Biochemist: The target is the bacterial ribonuclease VapC: MRLLLDSVVLIDHFNGLAAATRFLEGAQGEAAISVVTRAEVLTGFDRRAARKAAQLLDCFPTLAIDQAIADAAAELRREHGWKLPDAFQAAIAQHHGLKLVTRNRRDFPPERHDFVLIPYRA

The starting design is a 68-residue minibinder: MTYQEKFEFGAKKHLSNPKTEGEYALKKFADYLYNQFLDQSDEEGHKKYFERFLRVLRDAGYDTSELQ

Backbone model:
């Protein structure tokens, strides 16, 4: 595993953005998601559509949150002022040595955070 | 070969014996695409999902020349 996909990549794909679909399919075999991504994606669907969305999410290794990751996220939030879901994504990525794939340059400028990868422009 | 025959041949040739976490994930995604392929009702839809499968294989480093 080399990549951790932030929720926005999956959301862009489900909204029909071709660049997101191409990135996501090109990353197969190298990408994981977190439980944060899974929850954020699924909450955007009703129950029937969520079952279909889950079929795609099930294709990725899904990384959990333990106490060490929660403690790291708390420190990252204190240091950077990130919202807690973003702090968890950063903590998970750094804990596993993965690149966080997100287009959120405002909170995650890659010139300041070497674990960040910008996949495409929306 | 039909698009379905090519899809099945490519999956069996390249993805039937996964050994790493990445290879298992790739096989799982190819199975997902194949299910989407089977849900299509016309040749345009079959072509669409077969071409996405080919891109997934090429991006993963497999030689897809026999699937043309």
């Amino acid at each position: 595993m080399r990549l951790l996909l932030d929720s926005v990549v999956l959301i862009d794909h489900f909204n029909g953005l071709a660049a997101a679909t191409r990135f996501l399919e090109g990353a197969q075999g190298e990408a994981a998601i977190s439980v944060v991504t899974r929850a954020e994606v699924l909450t955007g669907f009703d129950r029937r559509a969520a079952r279909k969305a889950a079929q795609l999410l099930d294709c990725f290794p899904t990384l959990a949150i333990d106490q060490a990751i929660a403690d790291a996220a708390a420190e990252l939030r204190r240091e950077h002022g990130w919202k807690l879901p973003d702090a968890f994504q950063a903590a998970i990525a750094q804990h596993h040595g993965l690149k966080l794939v997100t287009r959120n340059r405002r909170d995650f400028p890659p010139e300041r955070h070497d674990f960040v990868l910008i996949p495409y422009r929306a | 070969m039909t698009y379905q025959e090519k899809f099945e041949f490519g999956a069996k040739k390249h993805l039937s014996n996964p050994k790493t976490e990445g290879e298992y994930a790739l096989k799982k995604f190819a199975d997902y695409l194949y299910n989407q392929f089977l849900d299509q009702s016309d040749e345009e839809g079959h072509k669409k999902y077969f071409e996405r499968f080919l891109r997934v294989l090429r991006d993963a480093g497999y030689d897809t020349s026999e699937l043309q």

How does it sit?

Structural biologist: Its second helix lays K28, F29 and Y32 against the patch around target L56 and C59. Its third brings R52, R55, V56 and D59 alongside target R22, E25 and G26. All structures and binding effects here are computed, not measured.

Biochemist: Binder L26 rests against target Q28. What does L to F at position 26 do?

Structural biologist: That mutant scores below the parent, meaning the best design so far. It has no reliable placement, so I can only suggest that the ring is too bulky.

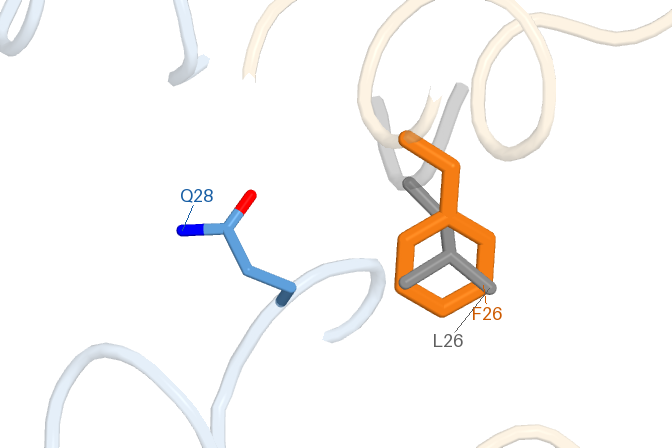
L to F at position 26 near target Q28, with the old side chain gray, the new one orange and target residues blue. Each close-up shows one of several predicted models, with close polar atoms joined by dashes; a bond that most other predictions lack is treated as absent in the text.

Biochemist: Binder R52 forms a salt bridge with target E25. What about R to K at position 52?

Structural biologist: It is predicted to destabilize the complex greatly, and the pose is uncertain. Positive charge alone is apparently not what this position needs.

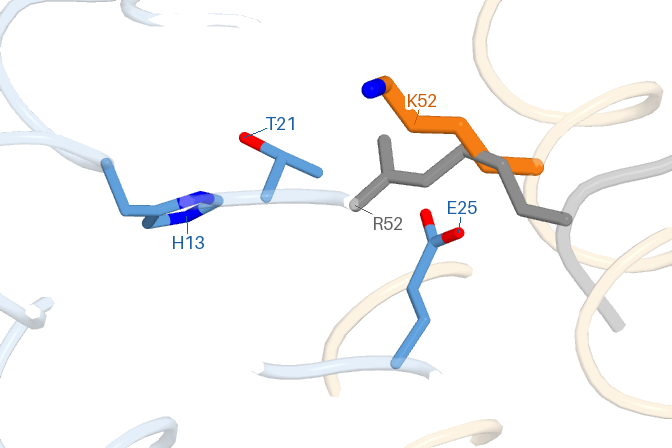
R to K at position 52, with target H13, T21 and E25.

Biochemist: Take F to G at position 29 with Y to S at position 32. Both rings touch target L56 and C59, among other neighbours.

Structural biologist: The pair scores far below the parent, with no dependable pose. Lost hydrophobic packing is the likely cause, though the two effects can't be separated.

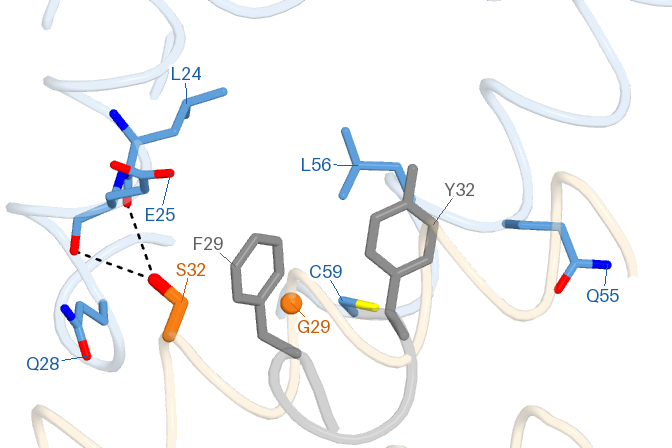
F to G at position 29 and Y to S at position 32, with target E25, Q28, Q55, L56 and C59.

Biochemist: And V to M at position 56, where valine lies against target E25?

Structural biologist: That is expected to reduce affinity. The new contacts are unclear, but a long, flexible side chain may fit less neatly than compact valine.

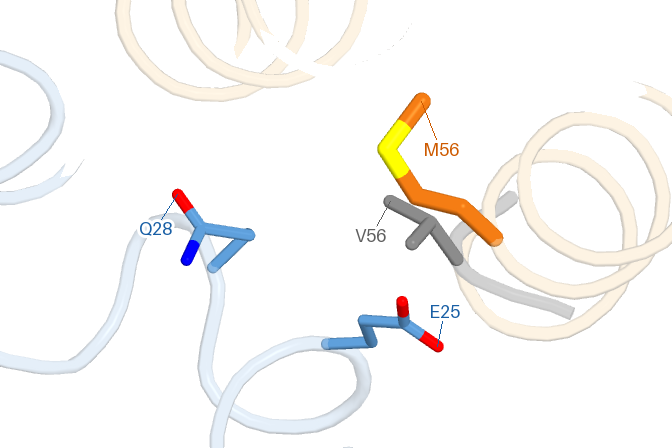
V to M at position 56, with target E25 and Q28.

Biochemist: Binder G22 only grazes target M1 and G29. What happens with G to K at position 22?

Structural biologist: It is predicted to stabilize the complex, so this mutant becomes the parent. Lysine settles against target G29 in a loop, plausibly adding surface that glycine lacks, although binder E21 and D59 lose some packing.

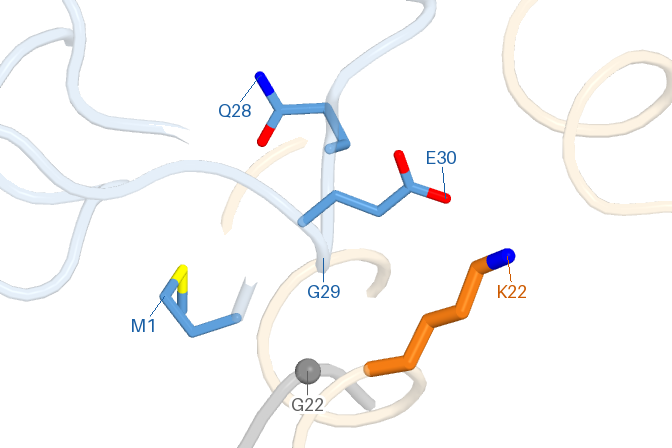
G to K at position 22, with target M1, Q28, G29 and E30.

Biochemist: Binder Y32 covers target Q55, L56 and C59. How does Y to T at position 32 fare?

Structural biologist: It is predicted to be severely damaging. No trustworthy pose emerges; threonine is probably too short to span that patch.

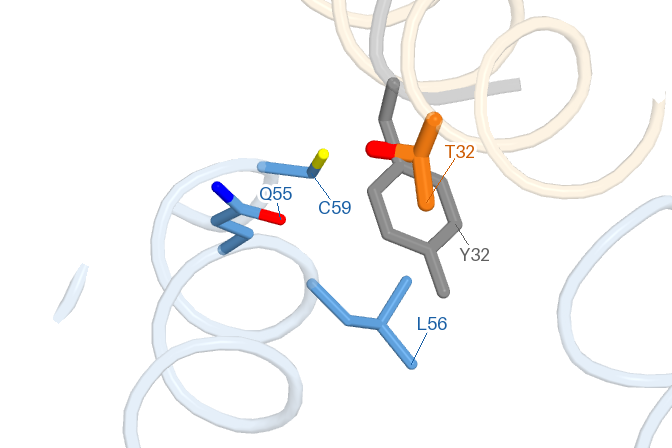
Y to T at position 32, with target Q55, L56 and C59.

Biochemist: What about L to K at position 33? The leucine hardly reaches target E25.

Structural biologist: The mutant scores far below the parent. Lysine gains a salt bridge with target E25, but binder F29, Y32 and R52 each lose packing. Inserting a charge here may disturb the surrounding fit.

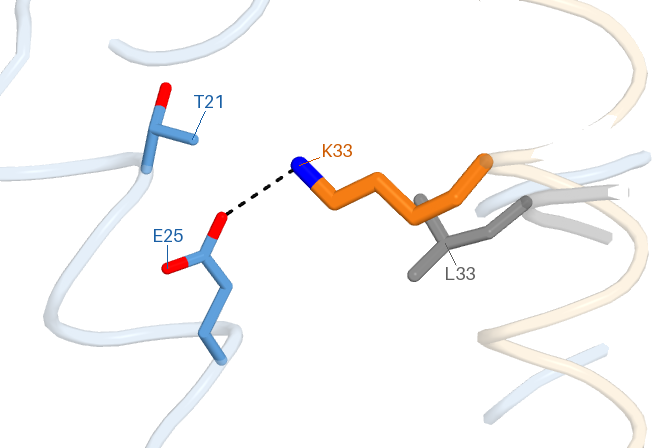
L to K at position 33, with target T21 and E25.

Biochemist: Binder K28 leans on target C59. What follows from K to Y at position 28?

Structural biologist: It is expected to reduce affinity sharply. Tyrosine only brushes target C59, and binder F29 loses target L24, suggesting that a rigid ring can't substitute for lysine's slender chain.

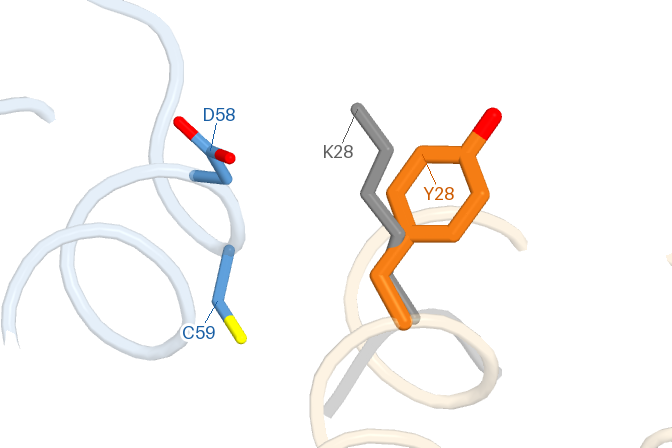
K to Y at position 28, with target D58 and C59.

Biochemist: And D to N at position 59? In this parent, the aspartate scarcely meets target G26.

Structural biologist: That edit is predicted to be advantageous and is carried forward. Asparagine sits against target G26, while binder R52 gains contact with target T21, and binder R55 with target E25. Removing a negative charge near that glutamate may let the helices settle together.

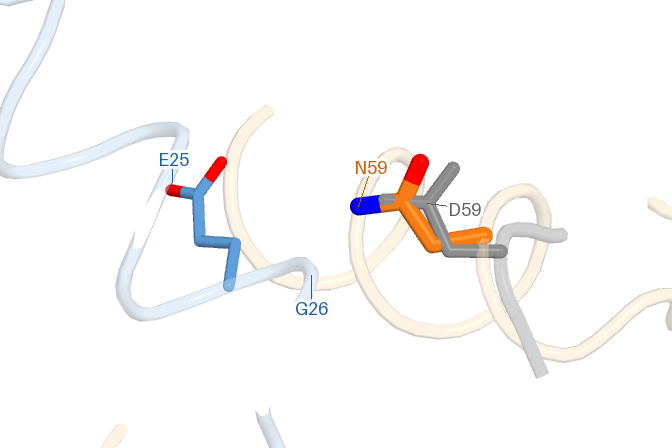
D to N at position 59, with target E25 and G26.

Biochemist: How about Y to L at position 32, replacing the ring on target Q55, L56 and C59?

Structural biologist: It is predicted to destabilize the complex substantially. Leucine touches the same residues, though binder R52 and R55 lose some packing. Perhaps tyrosine's shape or hydroxyl supplies something hydrophobicity alone cannot.

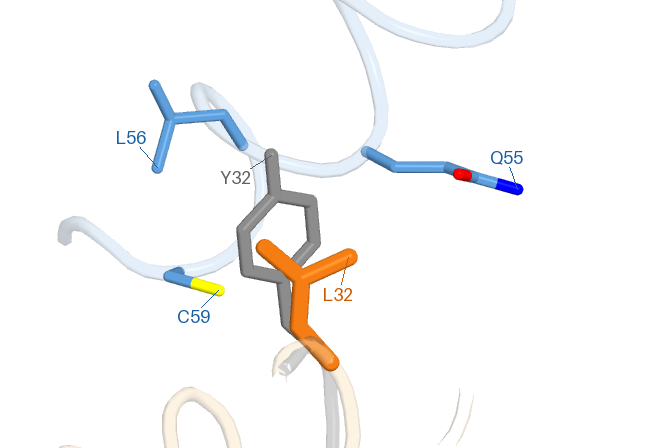
Y to L at position 32, with target Q55, L56 and C59.

Biochemist: And Y to K at position 32, over that same patch?

Structural biologist: This scores far below the parent and cannot be placed with confidence. A flexible, charged chain seems a poor replacement for an aromatic face.

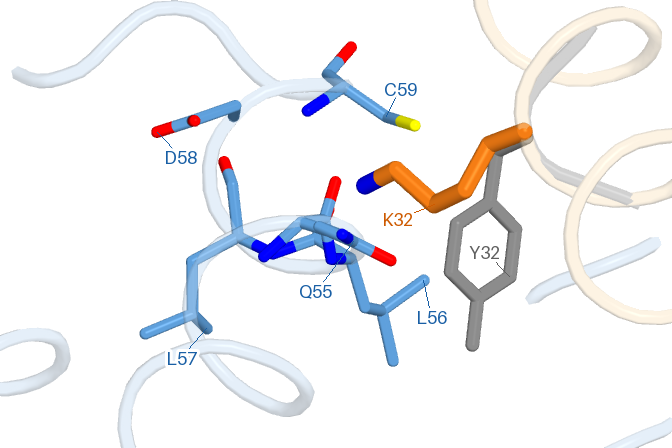
Y to K at position 32, laid onto the parent's pose, with target Q55, L56, D58 and C59.

Biochemist: Consider F to I at position 29 with R to P at position 55. The phenylalanine touches target E25, Q28, L56 and C59; the arginine touches target R22 and pairs with target E25.

Structural biologist: Together they are expected to reduce affinity. Isoleucine keeps only target Q28 and C59, and proline loses the salt bridge and may distort its helix. Either edit could be responsible.

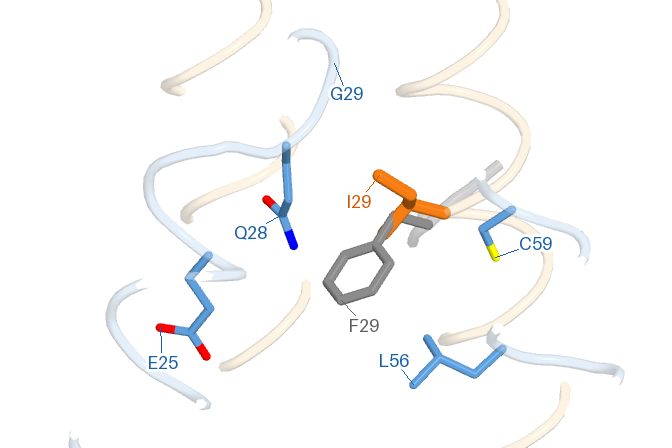
F to I at position 29, with target E25, Q28, L56 and C59.

Biochemist: What does R to D at position 55 do, given the arginine's contacts with target R22 and E25?

Structural biologist: It is predicted to be highly damaging, leaving the pose unresolved. Aspartate might complement target R22, but losing the bridge to target E25 and repelling it probably costs more.

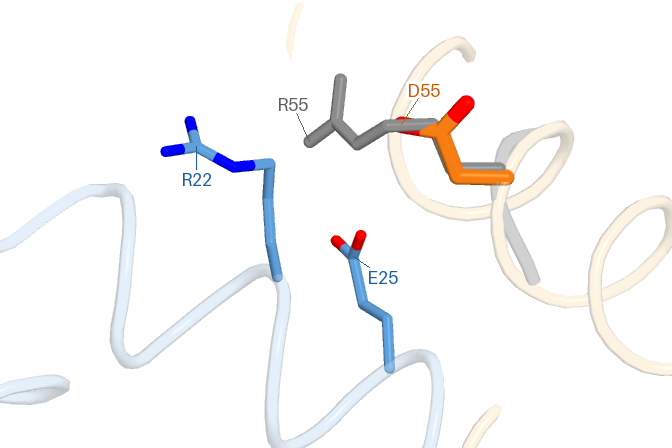
R to D at position 55, with target R22 and E25.

Biochemist: Suppose K to L at position 28 accompanies R to D at position 55. The lysine touches target C59 and hydrogen-bonds to the backbone of target D58; the arginine bridges to target E25.

Structural biologist: That mutant also scores far below the parent, without a reliable pose. Leucine's side chain cannot make that hydrogen bond, but its cost is unclear, since the aspartate alone scores so poorly.

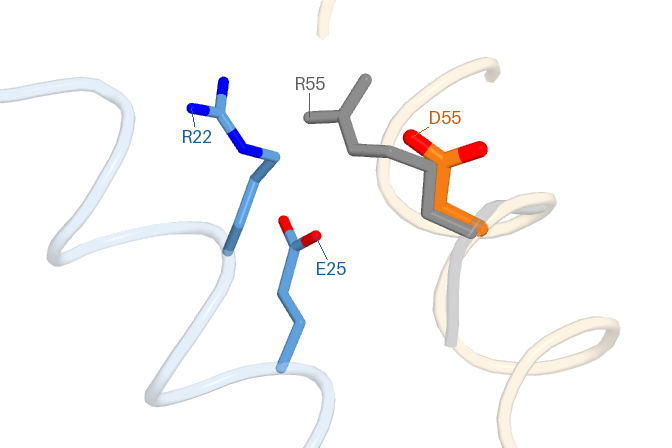
R to D at position 55 in the double mutant, with target R22 and E25.

Biochemist: Take L to V at position 26 with R to Q at position 52. The leucine skims target Q28; the arginine touches target T21 and forms a salt bridge with target E25.

Structural biologist: The pair is expected to enhance affinity, and both edits join the parent. Valine remains marginal, glutamine lies against target E25 without a salt bridge, and binder N59 gains a hydrogen bond to that glutamate's backbone. The third helix may seat better, though neither edit can be credited alone.

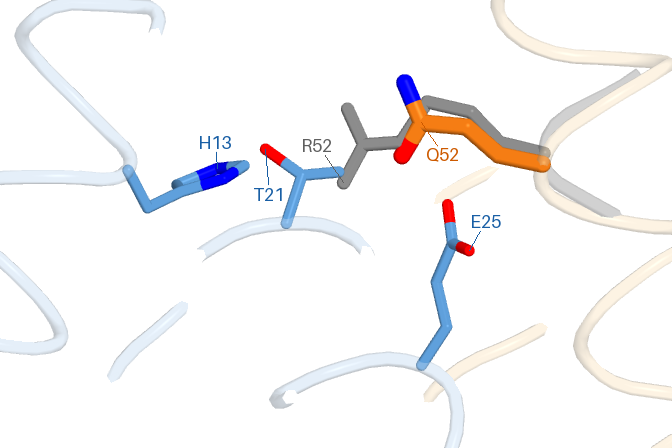
R to Q at position 52, with target H13, T21 and E25.

Biochemist: Binder A25 lightly touches target Q28 and G29. What about A to Y at position 25?

Structural biologist: It scores below the parent. Tyrosine reaches target M1, C59, F60 and P61, and binder K22 gains a salt bridge with target E30, so the contacts don't explain the decline.

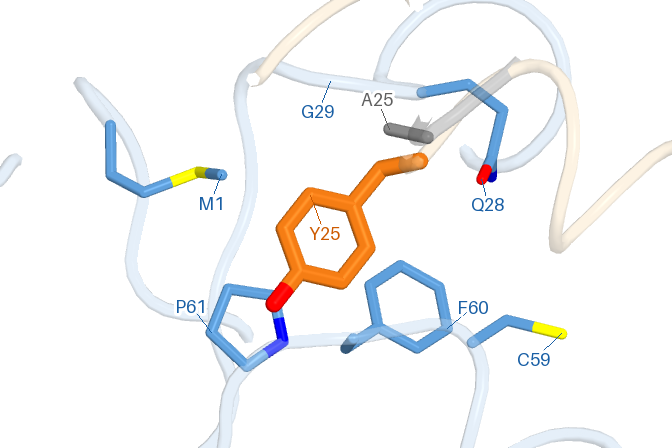
A to Y at position 25, with target M1, C59, F60 and P61.

Biochemist: Which design is best overall?

Structural biologist: The one carrying K22, V26, Q52 and N59, which scores far above the start: MTYQEKFEFGAKKHLSNPKTEKEYAVKKFADYLYNQFLDQSDEEGHKKYFEQFLRVLRNAGYDTSELQ

Its interface is confidently modelled and includes a salt bridge from binder D39 to target K52.

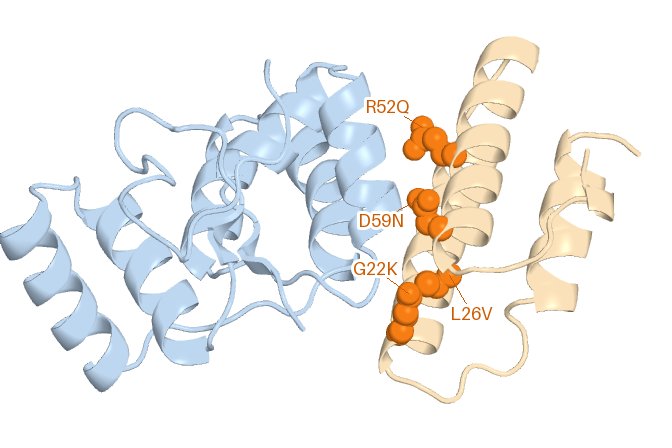
The final complex, with the target pale blue, the binder pale orange and side chains differing from the start as orange spheres.

Biochemist: So what does this target want from a binder?

Structural biologist: On the binder's second helix, the predictions favor aromatic F29 and Y32 over target L56 and C59, with binder K28 reaching the backbone of target D58. At the edge, they prefer lysine to glycine at position 22.

On the third helix, they favor surrounding target E25 with arginine at 55, compact valine at 56 and neutral asparagine at 59. Glutamine suits 52, at least alongside valine at 26.

They argue against small or nonaromatic replacements at 32, aspartate at 55, lysine at 33 or 52, methionine at 56, and large rings at 25, 26 or 28. An extra contact or salt bridge does not by itself improve predicted affinity.